The starting design was a 64-residue minibinder modelled against a UspA domain-containing protein from a Candidatus Lokiarchaeota archaeon. It lay with three strands across a largely hydrophobic surface of the target and its helix at one edge. Every structure and binding effect described here was computed, and none was measured.

Target sequence: MYKKILLAMDSSDDAQRAAQKAIEFKKQWDSEVIAFHSTEHHFIPQEIPLSSQISNFTHYSIPPSAYNEIEKVYKEHGKEILKNLEDNFAEEELDVETRLISVKRPAQYIIETVEKENIDLVILGCKGAHSKLKEVFIGSVAQSVVNKAPCDVLVVR

Starting binder sequence: MKKIYYKAIPVGDFYLVLRFDIEKGYVKIYPVPKDKNVKEILKEQSSDDLTDEEIEEIEEIIKQ

A model of the two together, with the target as the first chain:
């Protein structure tokens, strides 16, 4: 039924369930599965407020070395996510192509990739159910992809 | 399930203690002057954000 599936992956429970759906569909239809993780999505503060106990300055600007270290941590974590996914597919004797993306927002990457690579299904997690707020929330990536992607979209809860 | 990582970066007169909430996709940063008591500074900045166990873990990371 689906020939080419793009899976958006992170470490959330929703994304794990989305990955399991991709495995099920690949077993059912021998679909090609491409999975990606994007590090560009992560929030990184520009300045830190300082208390009077720490400094006479009210804010501390994040130096480039700190930005580089933060990006390195997220990149290493993204590689771990994709490696674990590869292992999960391999346990089922299945292949998956994985990609680590660092320059594009996830929704933009998905929409462009759907068009350029003839993706006929996007699978992604709902994301956001883990906050202290008791709201069910569809993440901004899922919302944008559902609204804009020119293919079928499966949002997994 | 949350996944929390800690890292300390020496920058000038400070350690920048990075607390990554990987699942939520953000990092919180605690500047700790190198010449001050780490535990006292962290308790004051983050009394309801960090547990005593987390503060002790951060102290061990800084000592490395």

The binder's first strand placed Lys7, Ile9 and Val11 along the target from Pro63 to Val73. Its second strand set Phe14 and Leu16 against target Tyr60, and Phe20 against a target helix bearing Ile70, Val73 and Tyr74. The third strand made backbone hydrogen bonds to target Phe43 and Tyr74, while the binder's helix met a target loop at Gln53 and Ile54. A script chose the binder mutations, and each mutant was compared with the current lead, initially the starting design.

The first mutant combined p.Ile29Val and p.Pro33Arg in the third strand, where Ile29 had packed against target Pro45, Ile48 and Ile62, and Pro33 against target Ile54. It came out far behind in the prediction, with no reliable binding pose. Valine is shorter and arginine is charged and flexible, so either could have disturbed this nonpolar contact.

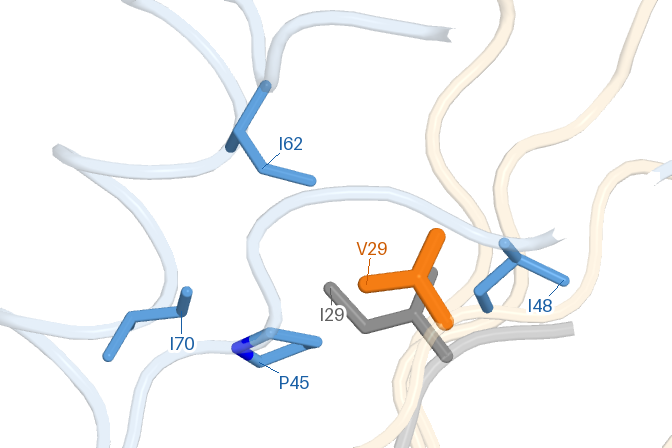
p.Ile29Val near target Pro45, Ile48, Ile62 and Ile70, with the old side chain gray, the new one orange and target residues blue. These views use one predicted model apiece and draw its polar contacts as dashes; some don't hold up in repeat predictions, and the text doesn't count them.

Next came p.Gly25Ala and p.Glu44Asp. Gly25 had formed a backbone hydrogen bond with target Phe43, and Glu44 had rested on target Gln53. The prediction put this mutant about level with the current lead. The Ala25 backbone bonded to target Tyr74 instead, and the shorter Asp44 only grazed target Ser51 and Gln53, apparently at little net cost.

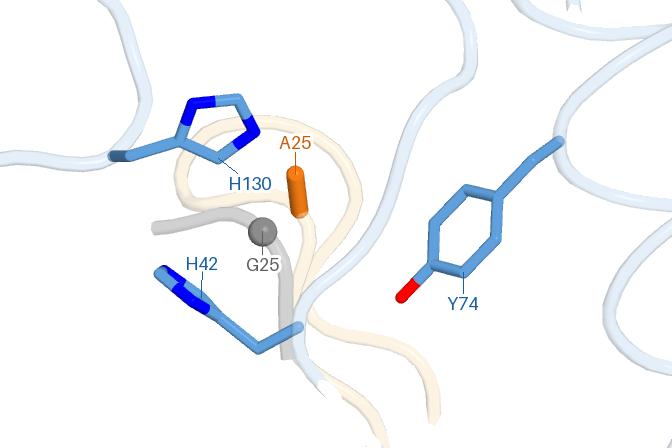
p.Gly25Ala with target His42, Tyr74 and His130.

The mutations p.Lys3Thr and p.Lys36Glu altered loop residues: Lys3 had no stable target contact, and Lys36 only brushed target Gln53. This mutant came out behind in the prediction and could not be placed with confidence. The pair made the binder more negative, but such sparse contacts did not explain the result.

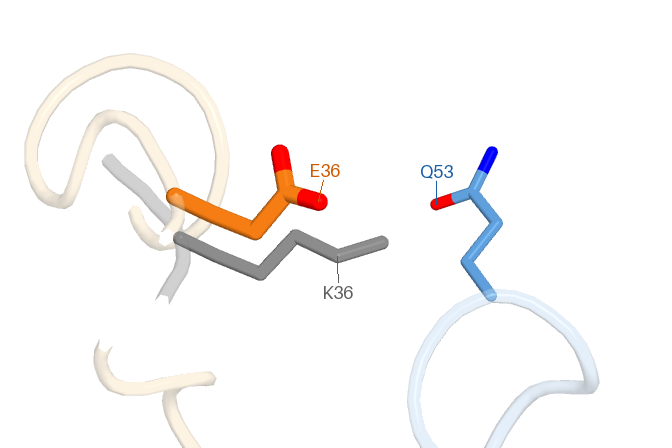
p.Lys36Glu beside target Gln53.

Three hydrophobic residues were exchanged in p.Phe14Trp, p.Ile22Leu and p.Ile41Val. On the target, Phe14 had touched Ile54 and Tyr60, Ile22 had touched Tyr74 and His77, and Ile41 had touched Ile54. The mutant came out far ahead in the prediction and became the current lead, carrying all three mutations forward. Trp14 additionally reached target Leu50 and Ser55, while Leu22 and Val41 kept their predecessors' partners. Binder Gly25 and Tyr26 engaged target His42, and binder Pro31 reached target Tyr60. The larger indole ring plausibly covered more nonpolar surface, although no mutation was tested alone.

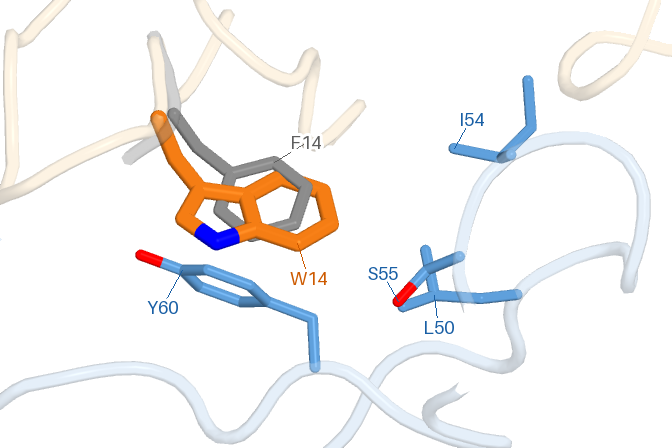
p.Phe14Trp among target Leu50, Ile54, Ser55 and Tyr60.

In the new lead, binder Tyr26 lay against target His42 and bonded through its backbone to target Tyr74, while binder Lys36 touched target Ile54. With p.Tyr26Met and p.Lys36Tyr, the design came out behind in the prediction. Met26 kept the backbone bond, and Tyr36 added a hydrogen bond to the backbone of target Ile54. However, binder positions 25 and 26 both lost target His42, and binder Glu44 left target Gln53, which may have outweighed the gains.

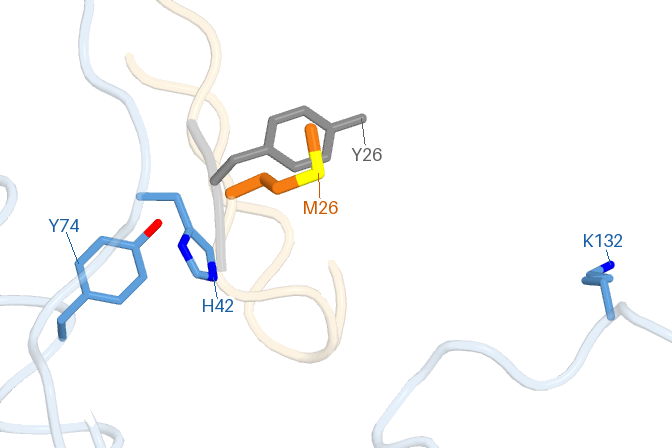
p.Tyr26Met with target His42, Tyr74 and Lys132.

The pair p.Tyr5Arg and p.Lys24Arg replaced a first-strand tyrosine resting on target Val73 and a loop lysine whose backbone bonded to target His42. Neither mutant nor lead came out ahead in the prediction. Arg5 formed a salt bridge with target Glu80, whereas Arg24 only skimmed target His42, Ala129 and His130. The new charge pair may have offset the lost contacts.

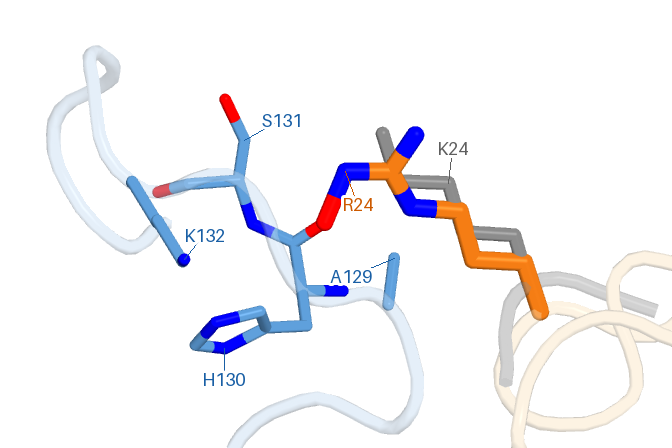
p.Lys24Arg near target Ala129, His130, Ser131 and Lys132.

Another mutant joined p.Tyr5Arg, again removing the ring from target Val73, to p.Val32Ile, at a position without stable target contact. The predicted outcome was essentially unchanged. Here Arg5 made only glancing contact with target Val73 and Glu80, and Ile32 remained unengaged. Binder Lys7 gave up its salt bridge with target Glu69 and settled on Val73, suggesting that this bridge was dispensable.

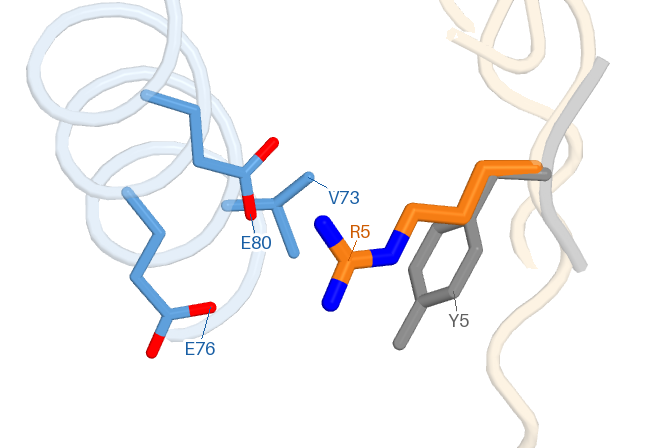
p.Tyr5Arg with target Val73, Glu76 and Glu80.

The combination of p.Met1His, p.Leu16Met and p.Pro33Lys affected contacts from Met1 to target Glu80, from Leu16 to target Tyr60 and Pro63, and from Pro33 to target Ile54. It fell far behind in the prediction, and no dependable pose emerged. As in the first mutant, a long cationic side chain had replaced Pro33, hinting that the compact ring mattered, but the other mutations could equally have contributed.

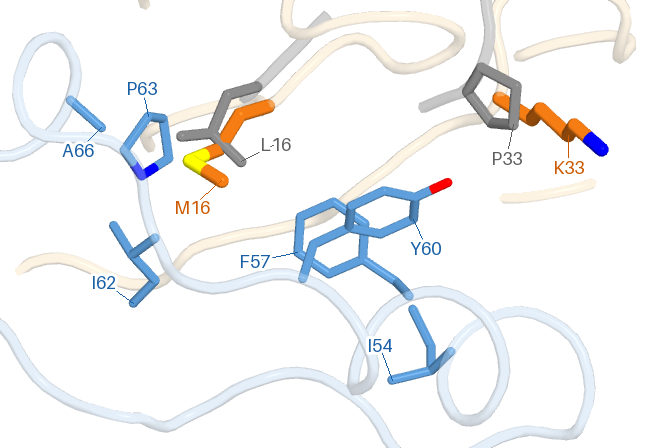
p.Leu16Met and p.Pro33Lys with target Ile54, Phe57, Tyr60, Ile62, Pro63 and Ala66.

With p.Leu16Ile and p.Lys36Tyr, the residues replaced had touched target Tyr60 and Pro63, and target Ile54, respectively. The mutant came out roughly even with the current lead in the prediction. Ile16 kept both partners and added target Ala66, Tyr36 stayed on target Ile54, and binder Trp14 lost target Ser55. Isoleucine, nonpolar and well suited to strands, appeared to fit this site.

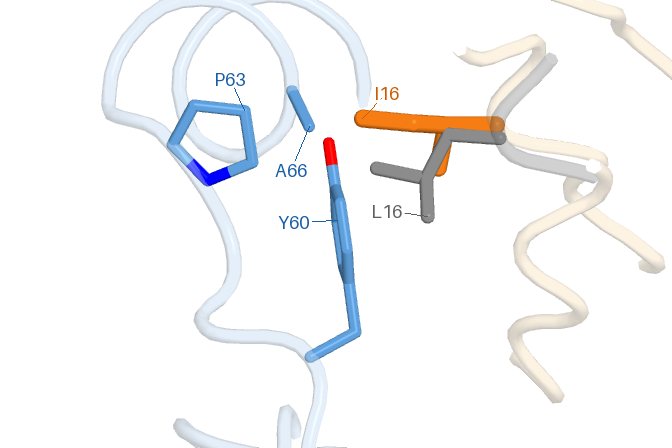
p.Leu16Ile against target Tyr60, Pro63 and Ala66.

The mutations p.Ile9Gln and p.Leu16Tyr changed neighboring strands, where Ile9 had packed against target Glu69 and Leu16 against target Tyr60 and Pro63. The prediction placed this mutant far behind, without a trustworthy pose. Glutamine may have been too polar for the first site, or tyrosine too bulky for the second.

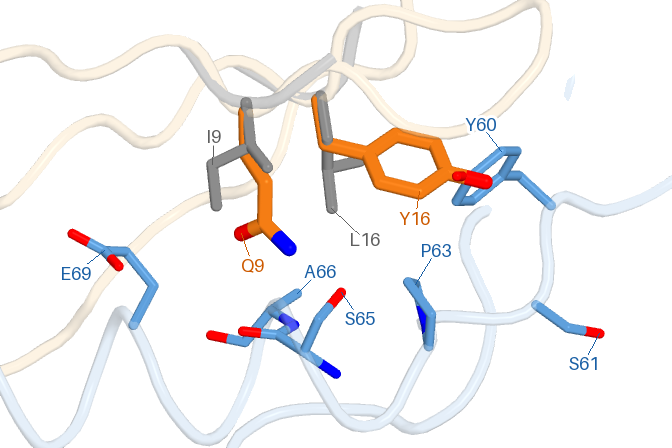
p.Ile9Gln and p.Leu16Tyr, laid onto the earlier design's pose, near target Tyr60, Pro63, Ala66 and Glu69.

A triple mutant brought together p.Leu16Ile, p.Val32Ile and p.Lys36Tyr. Leu16 had contacted target Tyr60 and Pro63, Val32 nothing consistently, and Lys36 target Ile54. It came out about level in the prediction. Ile16 again reached target Ala66, and Tyr36 bonded to the backbone of target Ile54, but binder Trp14 lost target Ser55 and binder Pro31 lost target Leu50. Ile32 still had no steady partner, which probably explained why adding it changed so little.

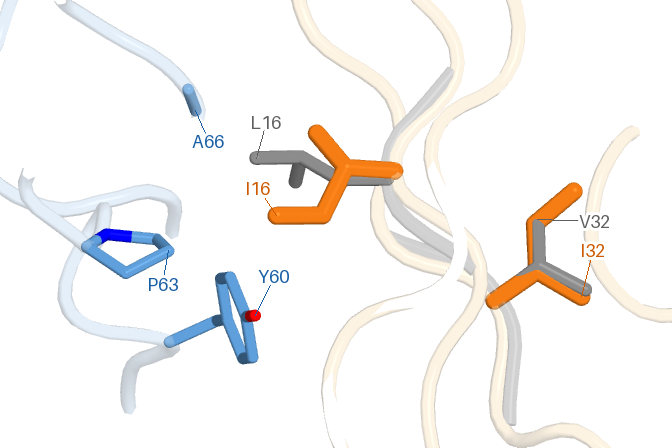
p.Leu16Ile and p.Val32Ile, with target Tyr60, Pro63 and Ala66.

The next mutant carried p.Phe20Val, p.Tyr26Leu and p.Glu44His. Phe20 had covered target Ile70, Val73 and Tyr74, and Tyr26 had engaged target His42 and Tyr74. Glu44 had hydrogen-bonded to target Ser51 while lying against Gln53 and Ile54. This design came out far behind in the prediction. Val20 reached only target Val73, Leu26 had no stable contact, and His44 made just a hydrogen bond to target Gln53. Removing two aromatic rings probably left too much surface uncovered, and binder Gly25 also lost its bond to target His42.

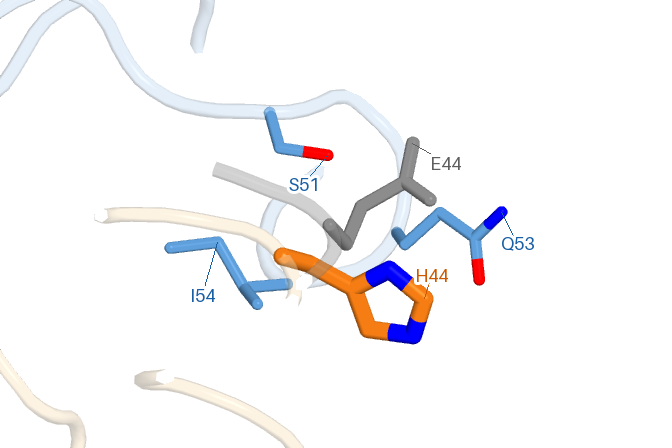
p.Glu44His beside target Ser51, Gln53 and Ile54.

Contacts with the target helix were altered by p.Met1Leu, p.Lys7Gln and p.Leu22Ala. Met1 had touched target Glu80, Lys7 had formed a salt bridge with target Glu69, and Leu22 had packed against target Tyr74 and His77. The mutant ended far behind in the prediction, with its pose unresolved. Because the bridge had been lost earlier without penalty, shortening Leu22 or replacing Met1 seemed the likelier cause.

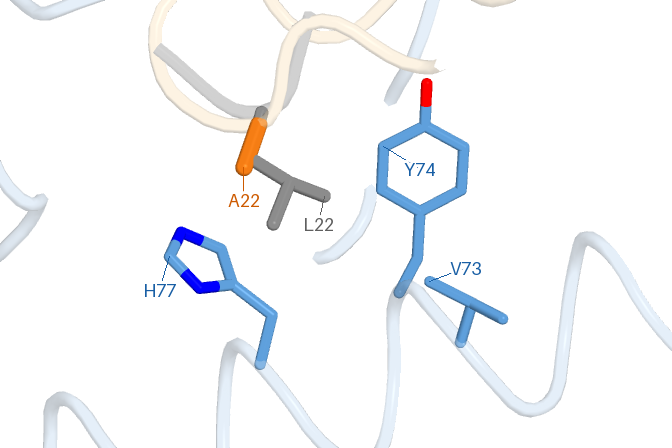
p.Leu22Ala, laid onto the earlier design's pose, with target Val73, Tyr74 and His77.

The mutations p.Lys24Arg and p.Tyr26Met revisited Lys24, backbone-bonded to target His42, and Tyr26, which touched His42 and bonded to target Tyr74. The prediction scarcely separated this mutant from the current lead. All these interactions survived, with Met26 now lying against target His42. Backbone bonds can outlast side-chain changes, and methionine could apparently stand in for the ring when this contact held.

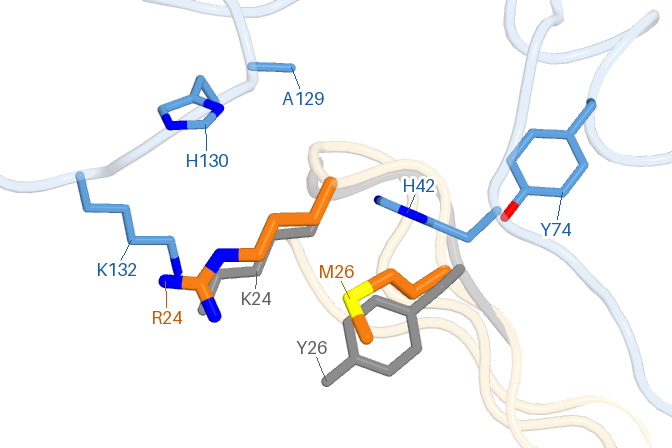
p.Tyr26Met and p.Lys24Arg with target His42, Tyr74, Ala129, His130 and Lys132.

The same region received p.Phe20Pro, p.Lys24Pro and p.Tyr26Glu. Phe20 had packed against target Ile70, Val73 and Tyr74, Lys24 had bonded to target His42, and Tyr26 had engaged target His42 and Tyr74. The mutant came out behind in the prediction, and its pose shifted. Pro20 met target Val73, Tyr74 and His77, while Pro24 and Glu26 merely brushed target His41 and His130, respectively. Proline restricts the backbone and lacks an amide hydrogen, which may have contributed to the loss of the bonds at binder positions 24 and 26.

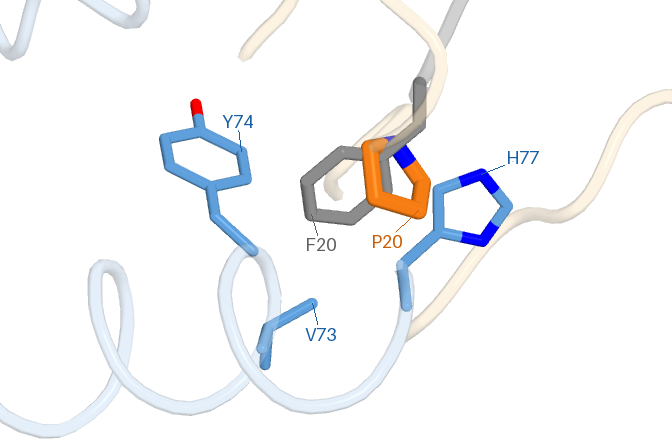
p.Phe20Pro with target Val73, Tyr74 and His77, with the old binder laid onto the new pose.

Another combination comprised p.Met1Lys, p.Leu16Gln and p.Glu44Asp. Met1 had touched target Glu80, Leu16 target Tyr60 and Pro63, and Glu44 target Ser51, Gln53 and Ile54. In the prediction it came out far behind. Lys1 found no stable partner, and Asp44 kept only the hydrogen bond to target Ser51. Gln16 retained both partners and hydrogen-bonded to target Tyr60, but placing a polar amide on this hydrophobic patch may have cost more than the bond returned.

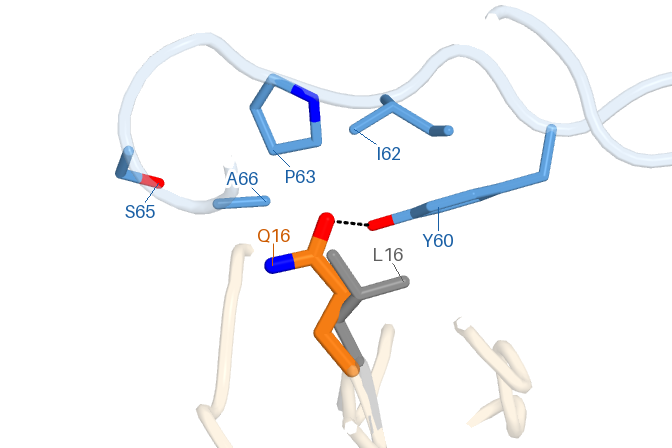
p.Leu16Gln among target Tyr60, Ile62, Pro63, Ser65 and Ala66.

A further mutant carried p.Glu23Lys, p.Glu44Trp and p.Gln45Leu. Glu23 had only grazed target Ser11 and Ala129, and Glu44 had hydrogen-bonded to target Ser51 while touching Gln53 and Ile54. Gln45 had bonded to the backbone of target Pro49 and Ser51 and packed against Leu50 and Ile54. The current lead stayed ahead in the prediction. Lys23 gained a backbone bond to target Ser11, but Trp44 and Leu45 offered only packing, the former on target Ser51 and Ile54 and the latter on Ile54. The lost hydrogen bonds suggested that this target loop preferred polar partners.

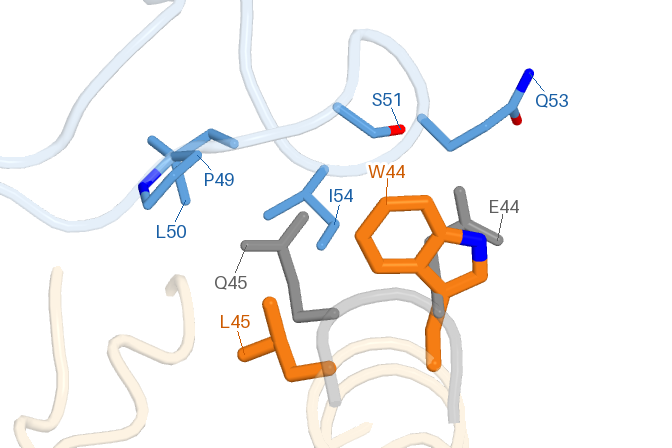
p.Glu44Trp and p.Gln45Leu with target Pro49, Leu50, Ser51, Gln53 and Ile54.

The mutations p.Tyr5Arg and p.Leu16Ile were then paired, replacing the tyrosine on target Val73 and the leucine on target Tyr60 and Pro63. This mutant came out ahead in the prediction and became the current lead, with both mutations retained. Arg5 formed the salt bridge with target Glu80, and Ile16 added target Ala66. Binder Lys7 moved from target Glu69 to Val73, and binder Trp14 lost target Ser55. Each mutation had already appeared in mutants that came out level, so the benefit may have required both, although the contacts did not show why.

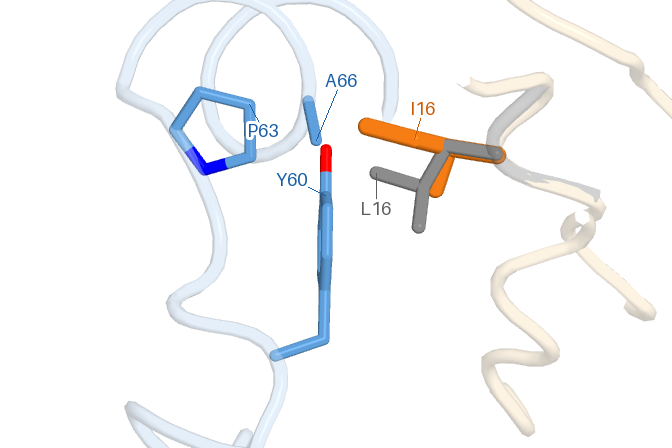
p.Leu16Ile with target Tyr60, Pro63 and Ala66.

In the binder's helix, p.Val41Ile restored the starting residue at a contact with target Ile54, and p.Gln45Lys replaced the glutamine bonded to the backbone of target Pro49 and Ser51. The pair came out far behind in the prediction. Ile41 lost stable contact, and Lys45 touched only target Ile54. Further away, binder Trp14 lost target Tyr60, and binder Ile16 lost target Pro63 and Ala66. Unlike glutamine, lysine cannot both donate and accept side-chain hydrogen bonds, so a lost anchor may have unsettled the wider interface.

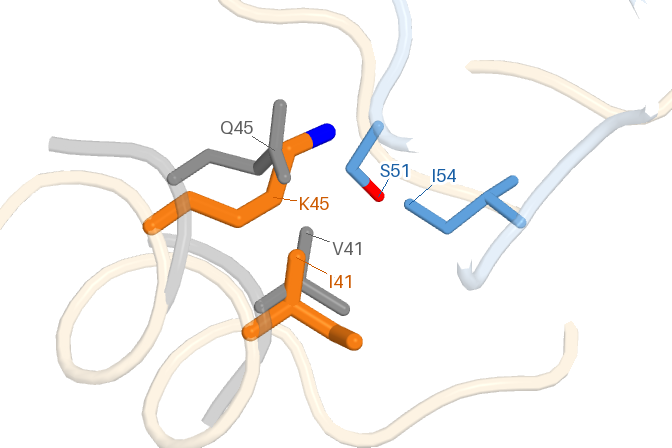
p.Gln45Lys and p.Val41Ile near target Ser51 and Ile54, with the old binder laid onto the new pose.

The best design overall carried p.Tyr5Arg, p.Phe14Trp, p.Leu16Ile, p.Ile22Leu and p.Ile41Val. It came out far ahead of the starting design in the prediction, with a confidently modelled interface.

Final binder sequence: MKKIRYKAIPVGDWYIVLRFDLEKGYVKIYPVPKDKNVKEVLKEQSSDDLTDEEIEEIEEIIKQ

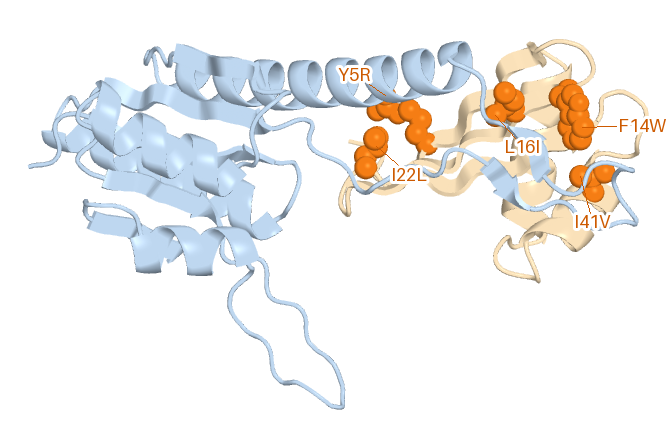
The whole final complex, with the target pale blue, the binder pale orange and side chains that differ from the start as orange spheres.

Taken together, the predictions favored broad hydrophobic coverage of this target, although mutations always came in groups and individual roles remained inferences. The preferred binder had a large aromatic at position 14 against target Leu50 and Tyr60, and a branched aliphatic at 16 against target Tyr60, Pro63 and Ala66. Binder Phe20 and Leu22 covered the target helix from Ile70 to His77, binder Ile29 and Pro31 covered target Ile48, and compact Pro33 and Val41 met target Ile54. Polar contacts were favored at the edges: binder Arg5 with target Glu80 when accompanied by Ile16, the backbone of binder residues 24 to 26 with target His42 and Tyr74, and binder Glu44 and Gln45 with the target segment from Pro49 to Gln53.

The predictions disfavored mutants that shrank binder positions 20, 22 or 29, put polar or bulky residues at 9 or 16, placed a positive charge at 33, or replaced Met1 or Gln45. An added hydrogen bond was not enough where established contacts were lost, and the modelled binding held up best when nonpolar packing and the bordering hydrogen bonds were kept together.